Side-chain replacements in a minibinder against a bacterial DUF1643 domain-containing protein

The binder covers a surface of this DUF1643 domain-containing protein made of loops and the edges of helices. The surface is rich in arginine, lysine and asparagine, and includes a histidine-proline-leucine-tyrosine-valine stretch near the C terminus. Nothing here is measured: both the structures and the outcomes come from a model that predicts structure.

Target sequence: MVVTKKKENKMEKGAILSDNRQYRYCLWRIWDNKKSLVMFIGLNPSTADENHDDRTIKRCIGFAKEWGYGGIYMTNLFAYRSTSPKNLYEVVSPIGDNNDRFISEYADRCKLIIACWGNHGRYLDRSLEVKKLINNLYCLELNNSGEPKHPLYVRKDQQITKFN

Starting binder, 71 residues: PPPREEAYRELAEEYYDDPEDRRALADIYAELYDNAGTPEDRERIAEEHPDFGQGIDEAQEPIEEFLAEHQ

Every replacement is in the binder. Each candidate is built on and compared with the reference, the best design so far.

Candidate 1, p.Phe52Trp + p.Leu67Arg, is more likely to bind than the starting design, by the model. Loop residue 52 keeps its backbone hydrogen bond to target Tyr153, and the larger ring now lies against target Arg55, a pairing that suits tryptophan. Position 67, in helix 4, makes no lasting contact either way. The ring is the likelier cause, though it is not tested alone. Both replacements enter the reference.

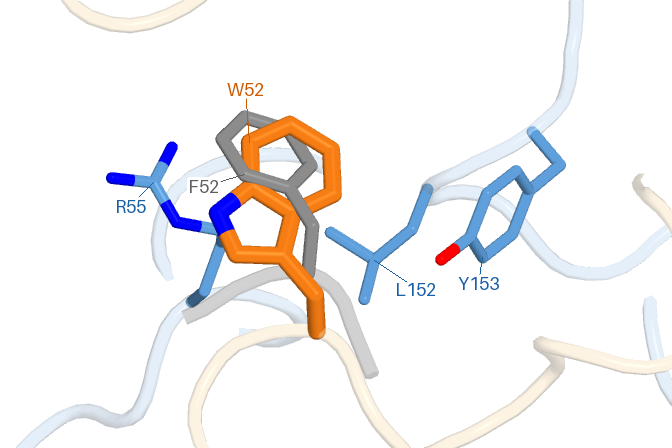
p.Phe52Trp near target Arg55, Leu152 and Tyr153, with the old side chain gray, the new one orange and target residues blue. In every panel, a dashed line is a polar contact in that particular model; a bond that most other predictions lack is treated as absent in the text.

Candidate 2, p.Asp17Asn + p.Gly53Thr, is far less likely to bind, by the model, which cannot place it with confidence. Asparagine lacks the charge for the salt bridge from binder Asp17 to target Lys156. Binder Gly53 only grazes target Thr83, but a branched residue may strain its loop.

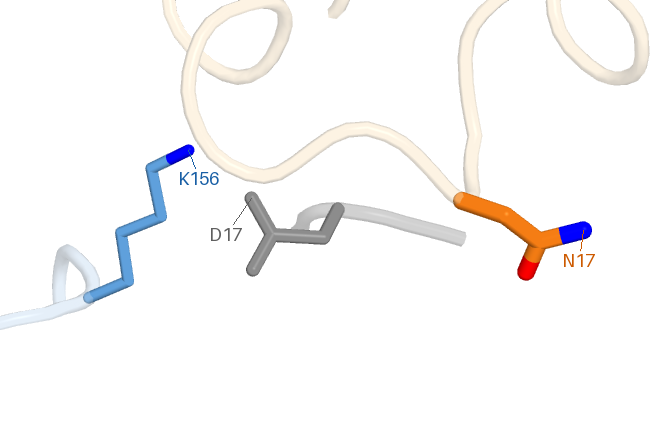
p.Asp17Asn laid onto the reference pose, beside target Lys156.

With p.Glu58Ser + p.Glu61Gln, candidate 3 is about as likely to bind, by the model. Binder Glu58 hydrogen-bonds to target Asn143 and the Asn119 backbone, and rests on target His150 and Tyr153. Serine trades the Asn119 bond for bonds with target Lys149 and the His150 backbone. Binder Gln61 still bonds to target Asn144 but gives up the glutamate's salt bridge to Lys149. Gains and losses may cancel, and the reference stays.

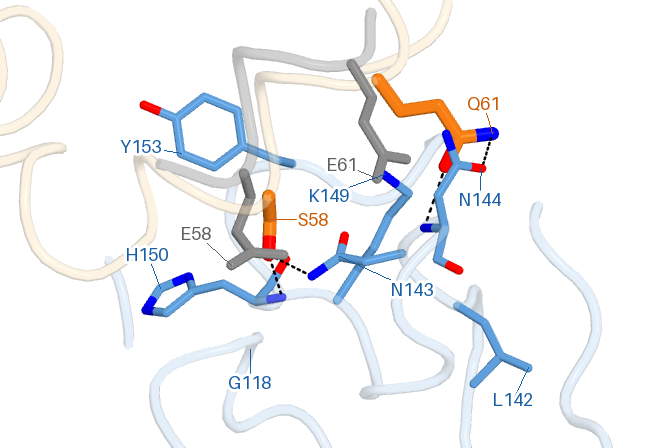
p.Glu58Ser and p.Glu61Gln among target Asn143, Asn144, Lys149 and His150.

The model rates candidate 4, p.Leu25Phe + p.Glu58Met, less likely to bind. In helix 2, phenylalanine leans on target Tyr153 as leucine does. Methionine lies against target Gly118, Asn143, Lys149 and His150 but loses the glutamate's hydrogen bonds, and the salt bridge from binder Glu61 also goes. Nonpolar packing may be a poor substitute in this polar site.

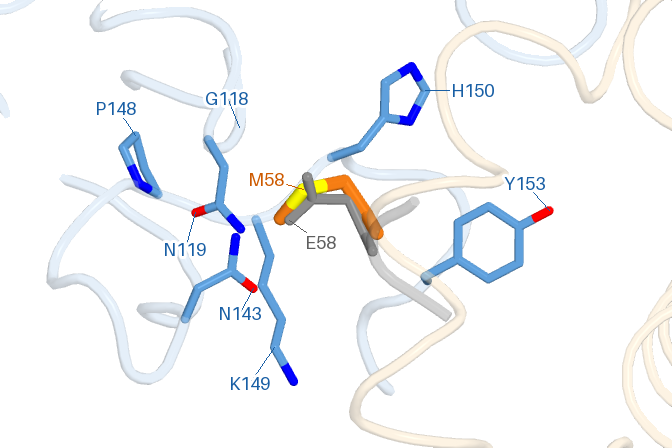
p.Glu58Met near target Gly118, Asn143, Lys149 and His150.

Candidate 5 carries p.Tyr16Arg + p.Gln54Met and is much less likely to bind, by the model, with no reliable placement. Binder Tyr16 rests on target Arg59 and bonds to the Leu152 backbone, so arginine would bring like charges together. Methionine cannot reproduce the hydrogen bonds from binder Gln54 to target Thr56 and the Asn44 backbone.

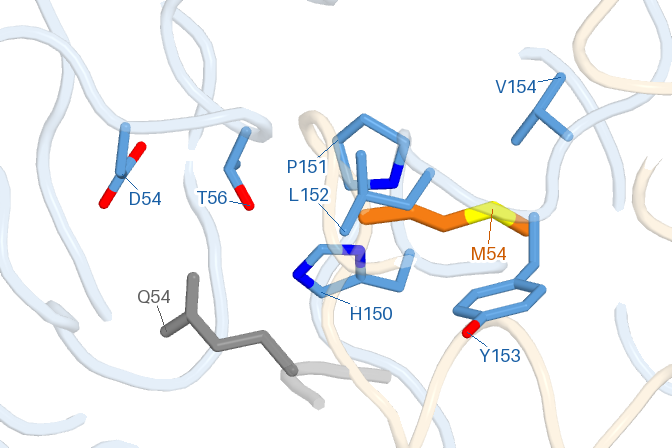
p.Gln54Met laid onto the reference pose, near target Thr56, His150 and Leu152.

For candidate 6, p.Tyr29Arg + p.Asp51Pro, predicted binding is far less likely and the pose is uncertain. Binder Tyr29, in helix 2, only brushes target Tyr153, while binder Asp51 sits against target Arg55. Both replacements make the binder more positive opposite a basic surface, and proline may also distort the loop.

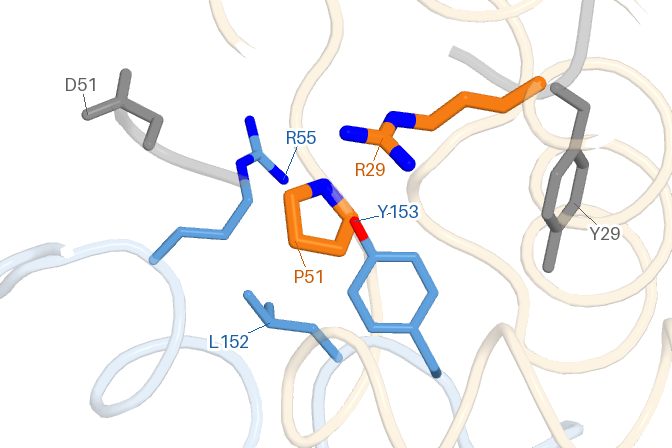
p.Asp51Pro and p.Tyr29Arg laid onto the reference pose, with target Arg55, Leu152 and Tyr153.

Candidate 7, p.Tyr15Leu + p.Glu43Leu, is far less likely to bind, by the model, and finds no convincing pose. In the reference, Tyr15 of helix 1 spans target Tyr153, Val154 and Arg155, and Glu43 of helix 3 pairs with target Lys86. The leucines remove a broad ring and a charge, and either could matter.

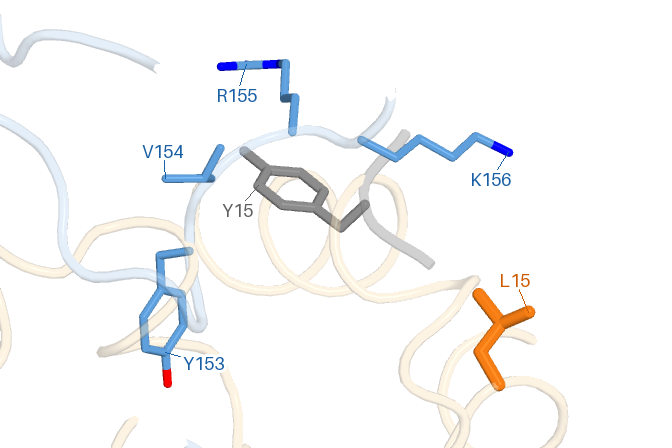
p.Tyr15Leu laid onto the reference pose, beside target Tyr153 through Lys156.

Replacements p.Gln54Thr + p.Glu61Thr leave candidate 8 much less likely to bind, by the model, and its position unresolved. Threonine is polar but short. It probably cannot reach target Asn44 and Thr56 from position 54, and it has no charge to offer target Lys149 from position 61.

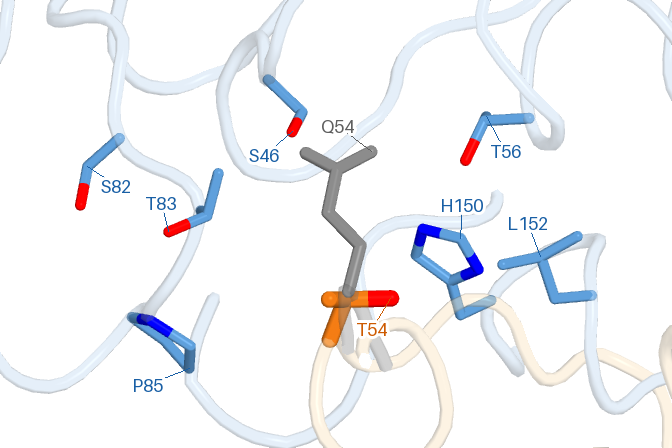
p.Gln54Thr laid onto the reference pose, near target Ser46, Thr56 and His150.

Candidate 9, p.Trp52Tyr + p.Gln54His, is neither clearly more nor less likely to bind, by the model. Tyrosine preserves the tryptophan's contacts with target Arg55 and Tyr153. Histidine lacks the glutamine's bond to target Thr56, but bonds to Asn44 and His150 and lies against Thr83 and Pro85. Both seem workable alternatives, though neither is carried forward.

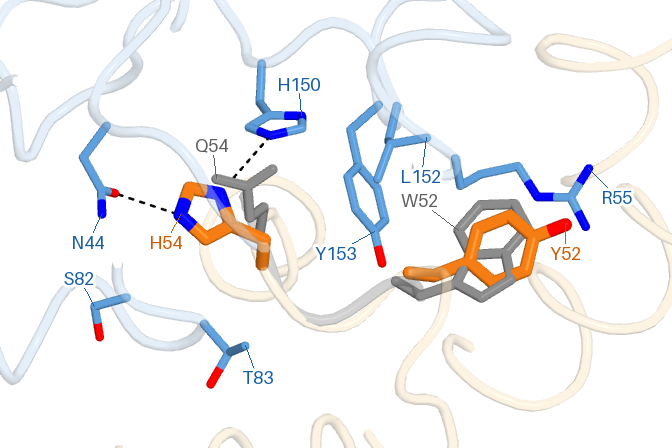
p.Gln54His and p.Trp52Tyr with target Asn44, Arg55, His150 and Tyr153.

By the model, candidate 10, p.Asp57Leu + p.Glu58Asp, is less likely to bind. Leucine touches target His120 but cannot hydrogen-bond to it as binder Asp57 does. The shorter acid at 58 hardly reaches target Asn119 and Asn143. A new salt bridge from binder Asp51 to target Arg55 apparently does not make up for these losses.

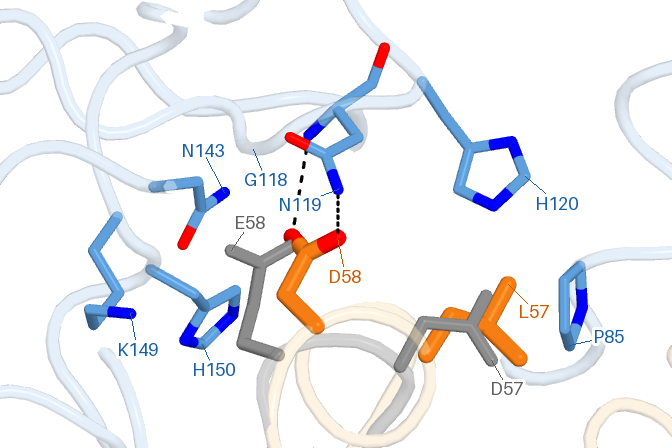
p.Glu58Asp and p.Asp57Leu near target Asn119, His120 and Asn143.

Candidate 11, p.Gln54Met + p.Ile56Tyr, comes out less likely to bind in the model. Methionine settles against target Leu43, Pro85 and Leu88, without the glutamine's hydrogen bonds. Loop residue 56 only skims target Tyr153, before and after. The contacts suggest that nonpolar packing at 54 does not repay the lost bonds, although the tyrosine may contribute.

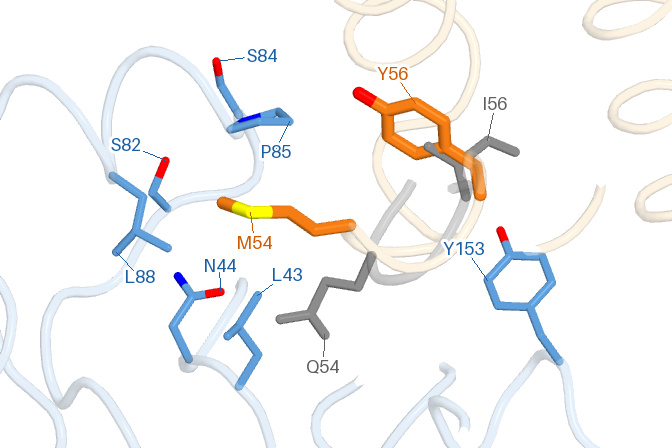
p.Gln54Met and p.Ile56Tyr with target Leu43, Pro85, Leu88 and Tyr153.

Candidate 12 makes p.Arg22Tyr + p.Ile28Met, both in helix 2, and is far less likely to bind, by the model. Tyrosine removes a positive charge near target Lys156, and methionine rests on target Tyr153, which isoleucine scarcely reaches. Both look helpful. Binder Glu14 no longer lies against target Arg155, but the contacts do not explain so large a drop.

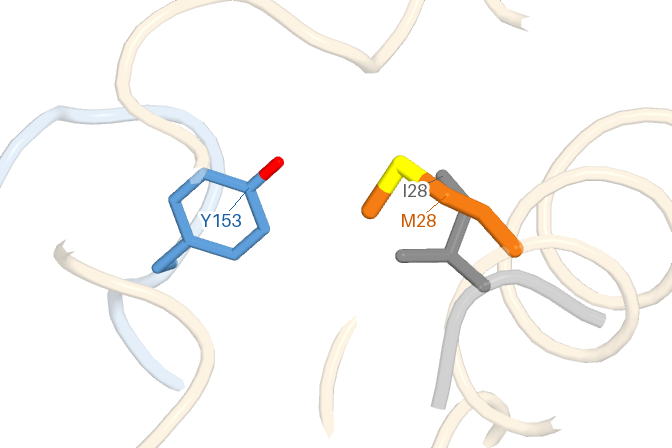
p.Ile28Met beside target Tyr153.

With p.Ile56Asp + p.Glu58Asn, candidate 13 is much less likely to bind, by the model, and is not confidently docked. Binder Ile56 has little contact with the target, so aspartate may instead unsettle the binder's own loop. Asparagine at 58 may miss the glutamate's bonds to target Asn119 and Asn143 without fitting as serine does.

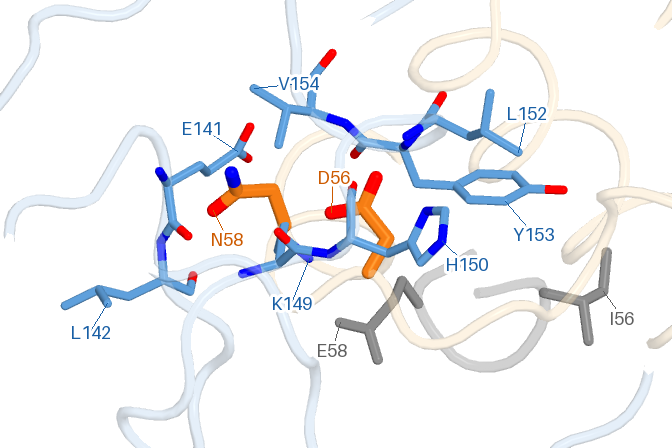
p.Glu58Asn and p.Ile56Asp laid onto the reference pose, near target Lys149, His150 and Tyr153.

The model makes candidate 14, p.Asp21Thr + p.Glu61Tyr, far less likely to bind and gives it no dependable pose. The replacements remove the acids that pair with target Arg55, from helix 2, and Lys149, from the loop. A tyrosine may also crowd target Asn143 and Asn144.

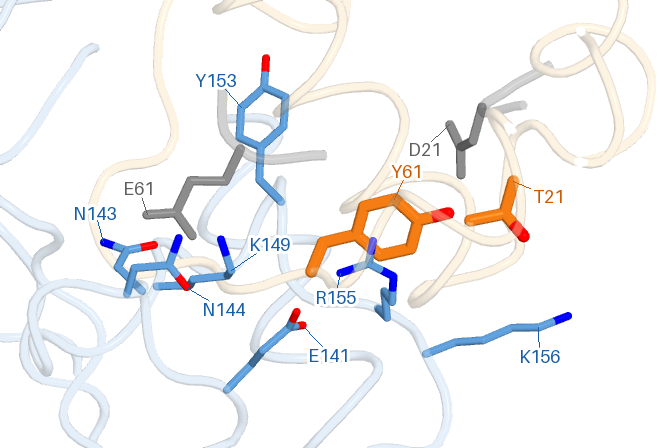
p.Glu61Tyr and p.Asp21Thr laid onto the reference pose, with target Asn143, Asn144 and Lys149.

Candidate 15, p.Glu13Lys + p.Gln54Tyr, is much less likely to bind, by the model, and its placement is doubtful. Binder Glu13, in helix 1, bonds to target Lys156 through its backbone, which lysine could also do, but the reversed charge may repel. Tyrosine may be too large for a site that takes glutamine or histidine.

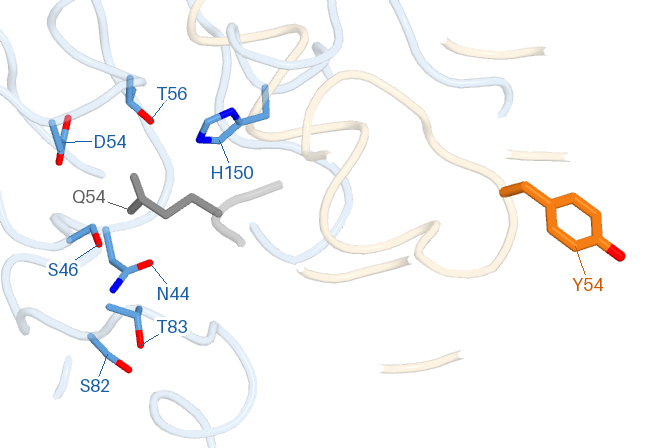
p.Gln54Tyr laid onto the reference pose, near target Asn44, Ser46, Thr56 and His150.

Candidate 16, p.Tyr16Asp + p.Asp51Gln, is far less likely to bind, by the model, with no trustworthy pose. Aspartate at 16 complements target Arg59 in charge, but lacks the tyrosine's ring and probably its reach to the target's Leu152 backbone. Glutamine at 51 also takes a negative charge away from target Arg55.

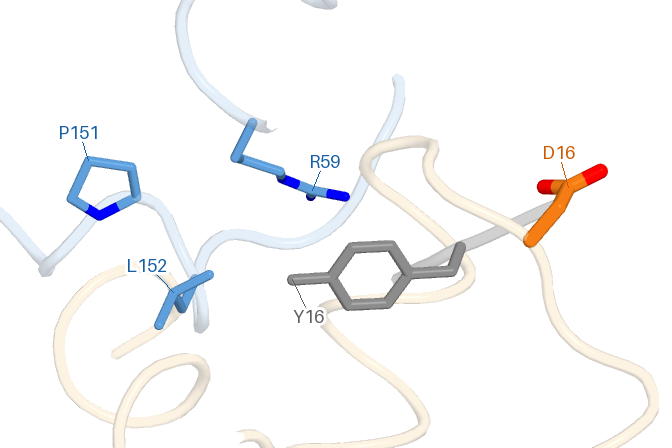
p.Tyr16Asp laid onto the reference pose, beside target Arg59, Pro151 and Leu152.

For candidate 17, p.Glu14Arg + p.Glu58Ser, the model finds binding far less likely. The binder shifts, and neither new residue holds a contact. Binder Glu14, in helix 1, forms a salt bridge with target Arg155 and a backbone bond with Lys156. Since Ser58 is tolerated in candidate 3, repulsion from Arg14 is the likelier cause.

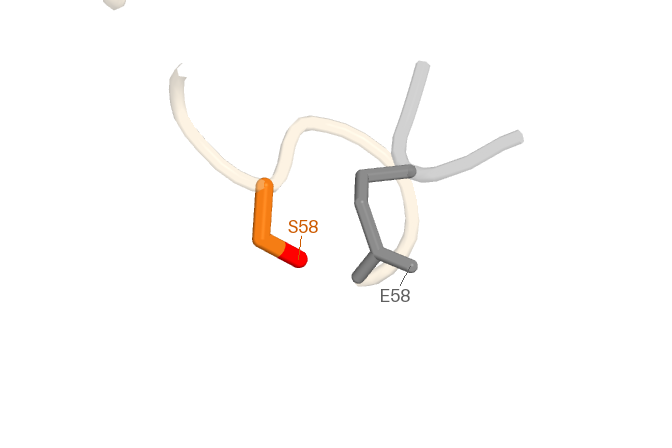
p.Glu58Ser with the old binder laid onto the new pose, and no target residue close enough to draw.

Candidate 18, p.Glu58Ser + p.Glu61Asn, is more likely to bind, by the model. Serine again bonds to target Asn143, Lys149 and the His150 backbone, and binder Asp57 gains a bond to the target's Asn119 backbone. Asn61 keeps none of the glutamate's contacts with target Asn143, Asn144 and Lys149. Yet asparagine in place of glutamine is the only difference from candidate 3, so it matters alongside Ser58, perhaps by letting the loop settle differently. Both replacements join the reference.

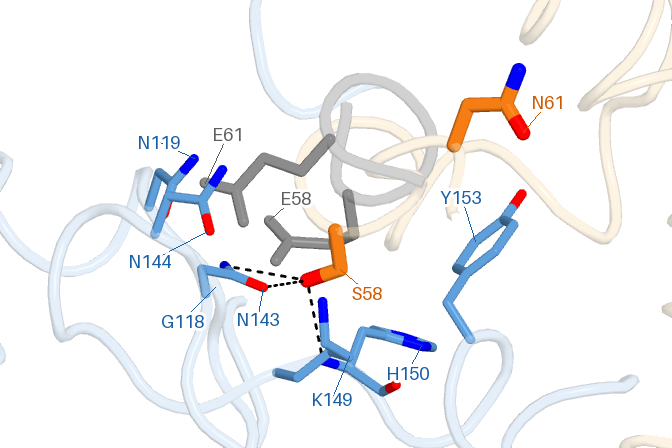
p.Glu58Ser and p.Glu61Asn among target Asn119, Asn143, Asn144, Lys149 and His150.

Candidate 19, p.Tyr33Met + p.Asp34Val, is much less likely to bind, by the model, which cannot settle on a pose. Neither helix 2 position is in regular contact with the target, so the interface offers no explanation. The binder's own fold may be disturbed.

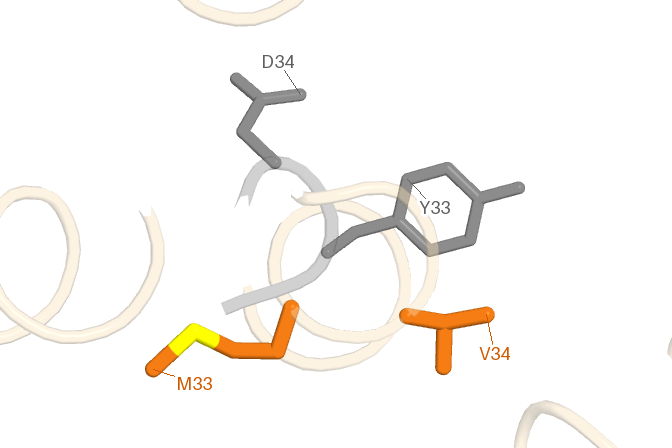
p.Tyr33Met and p.Asp34Val laid onto the reference pose, with no target residue close enough to draw.

The best design overall is candidate 18, carrying p.Phe52Trp + p.Glu58Ser + p.Glu61Asn + p.Leu67Arg. By the model, it is far more likely to bind than the starting design, and its interface is confidently predicted.

Final binder: PPPREEAYRELAEEYYDDPEDRRALADIYAELYDNAGTPEDRERIAEEHPDWGQGIDSAQNPIEEFRAEHQ

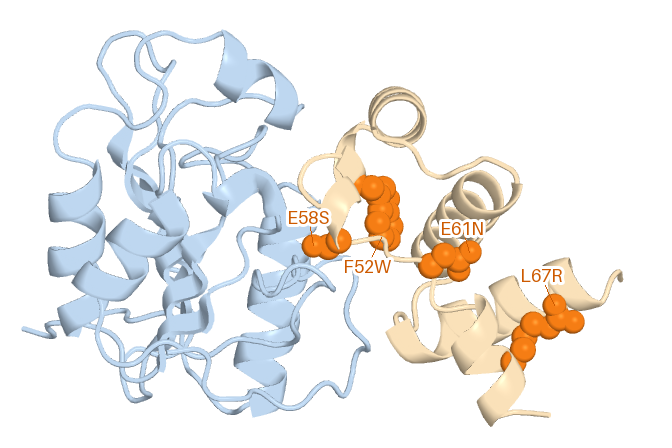
The final complex, with the target pale blue, the binder pale orange and side chains that differ from the start as orange spheres.

Because replacements come in pairs, preferences at single positions are inferences. The predictions favor an acidic binder that meets this basic surface with aromatic rings as well as charge. Binder Glu14, Asp17, Asp21 and Glu43 pair with target Arg155, Lys156, Arg55 and Lys86, respectively. Binder Tyr15 and Leu25 rest on target Tyr153, and binder Tyr16 on target Arg59. Position 52 suits tryptophan, or apparently tyrosine, against target Arg55.

Further along that loop, the predictions favor hydrogen-bonding side chains of the right size: glutamine or histidine at 54, aspartate at 57 toward target Asn119 and His120, and serine at 58 against target Lys149 and His150. The serine does best with asparagine at 61, where binder Gln60 makes the contacts with target Asn143, Asn144 and Lys149. The predictions argue against positive charge at binder positions 13, 14 and 16, nonpolar residues at 54, 57 and 58, and loss of the rings at 15 and 16. They also suggest caution in helix 2, even at positions that do not touch the target.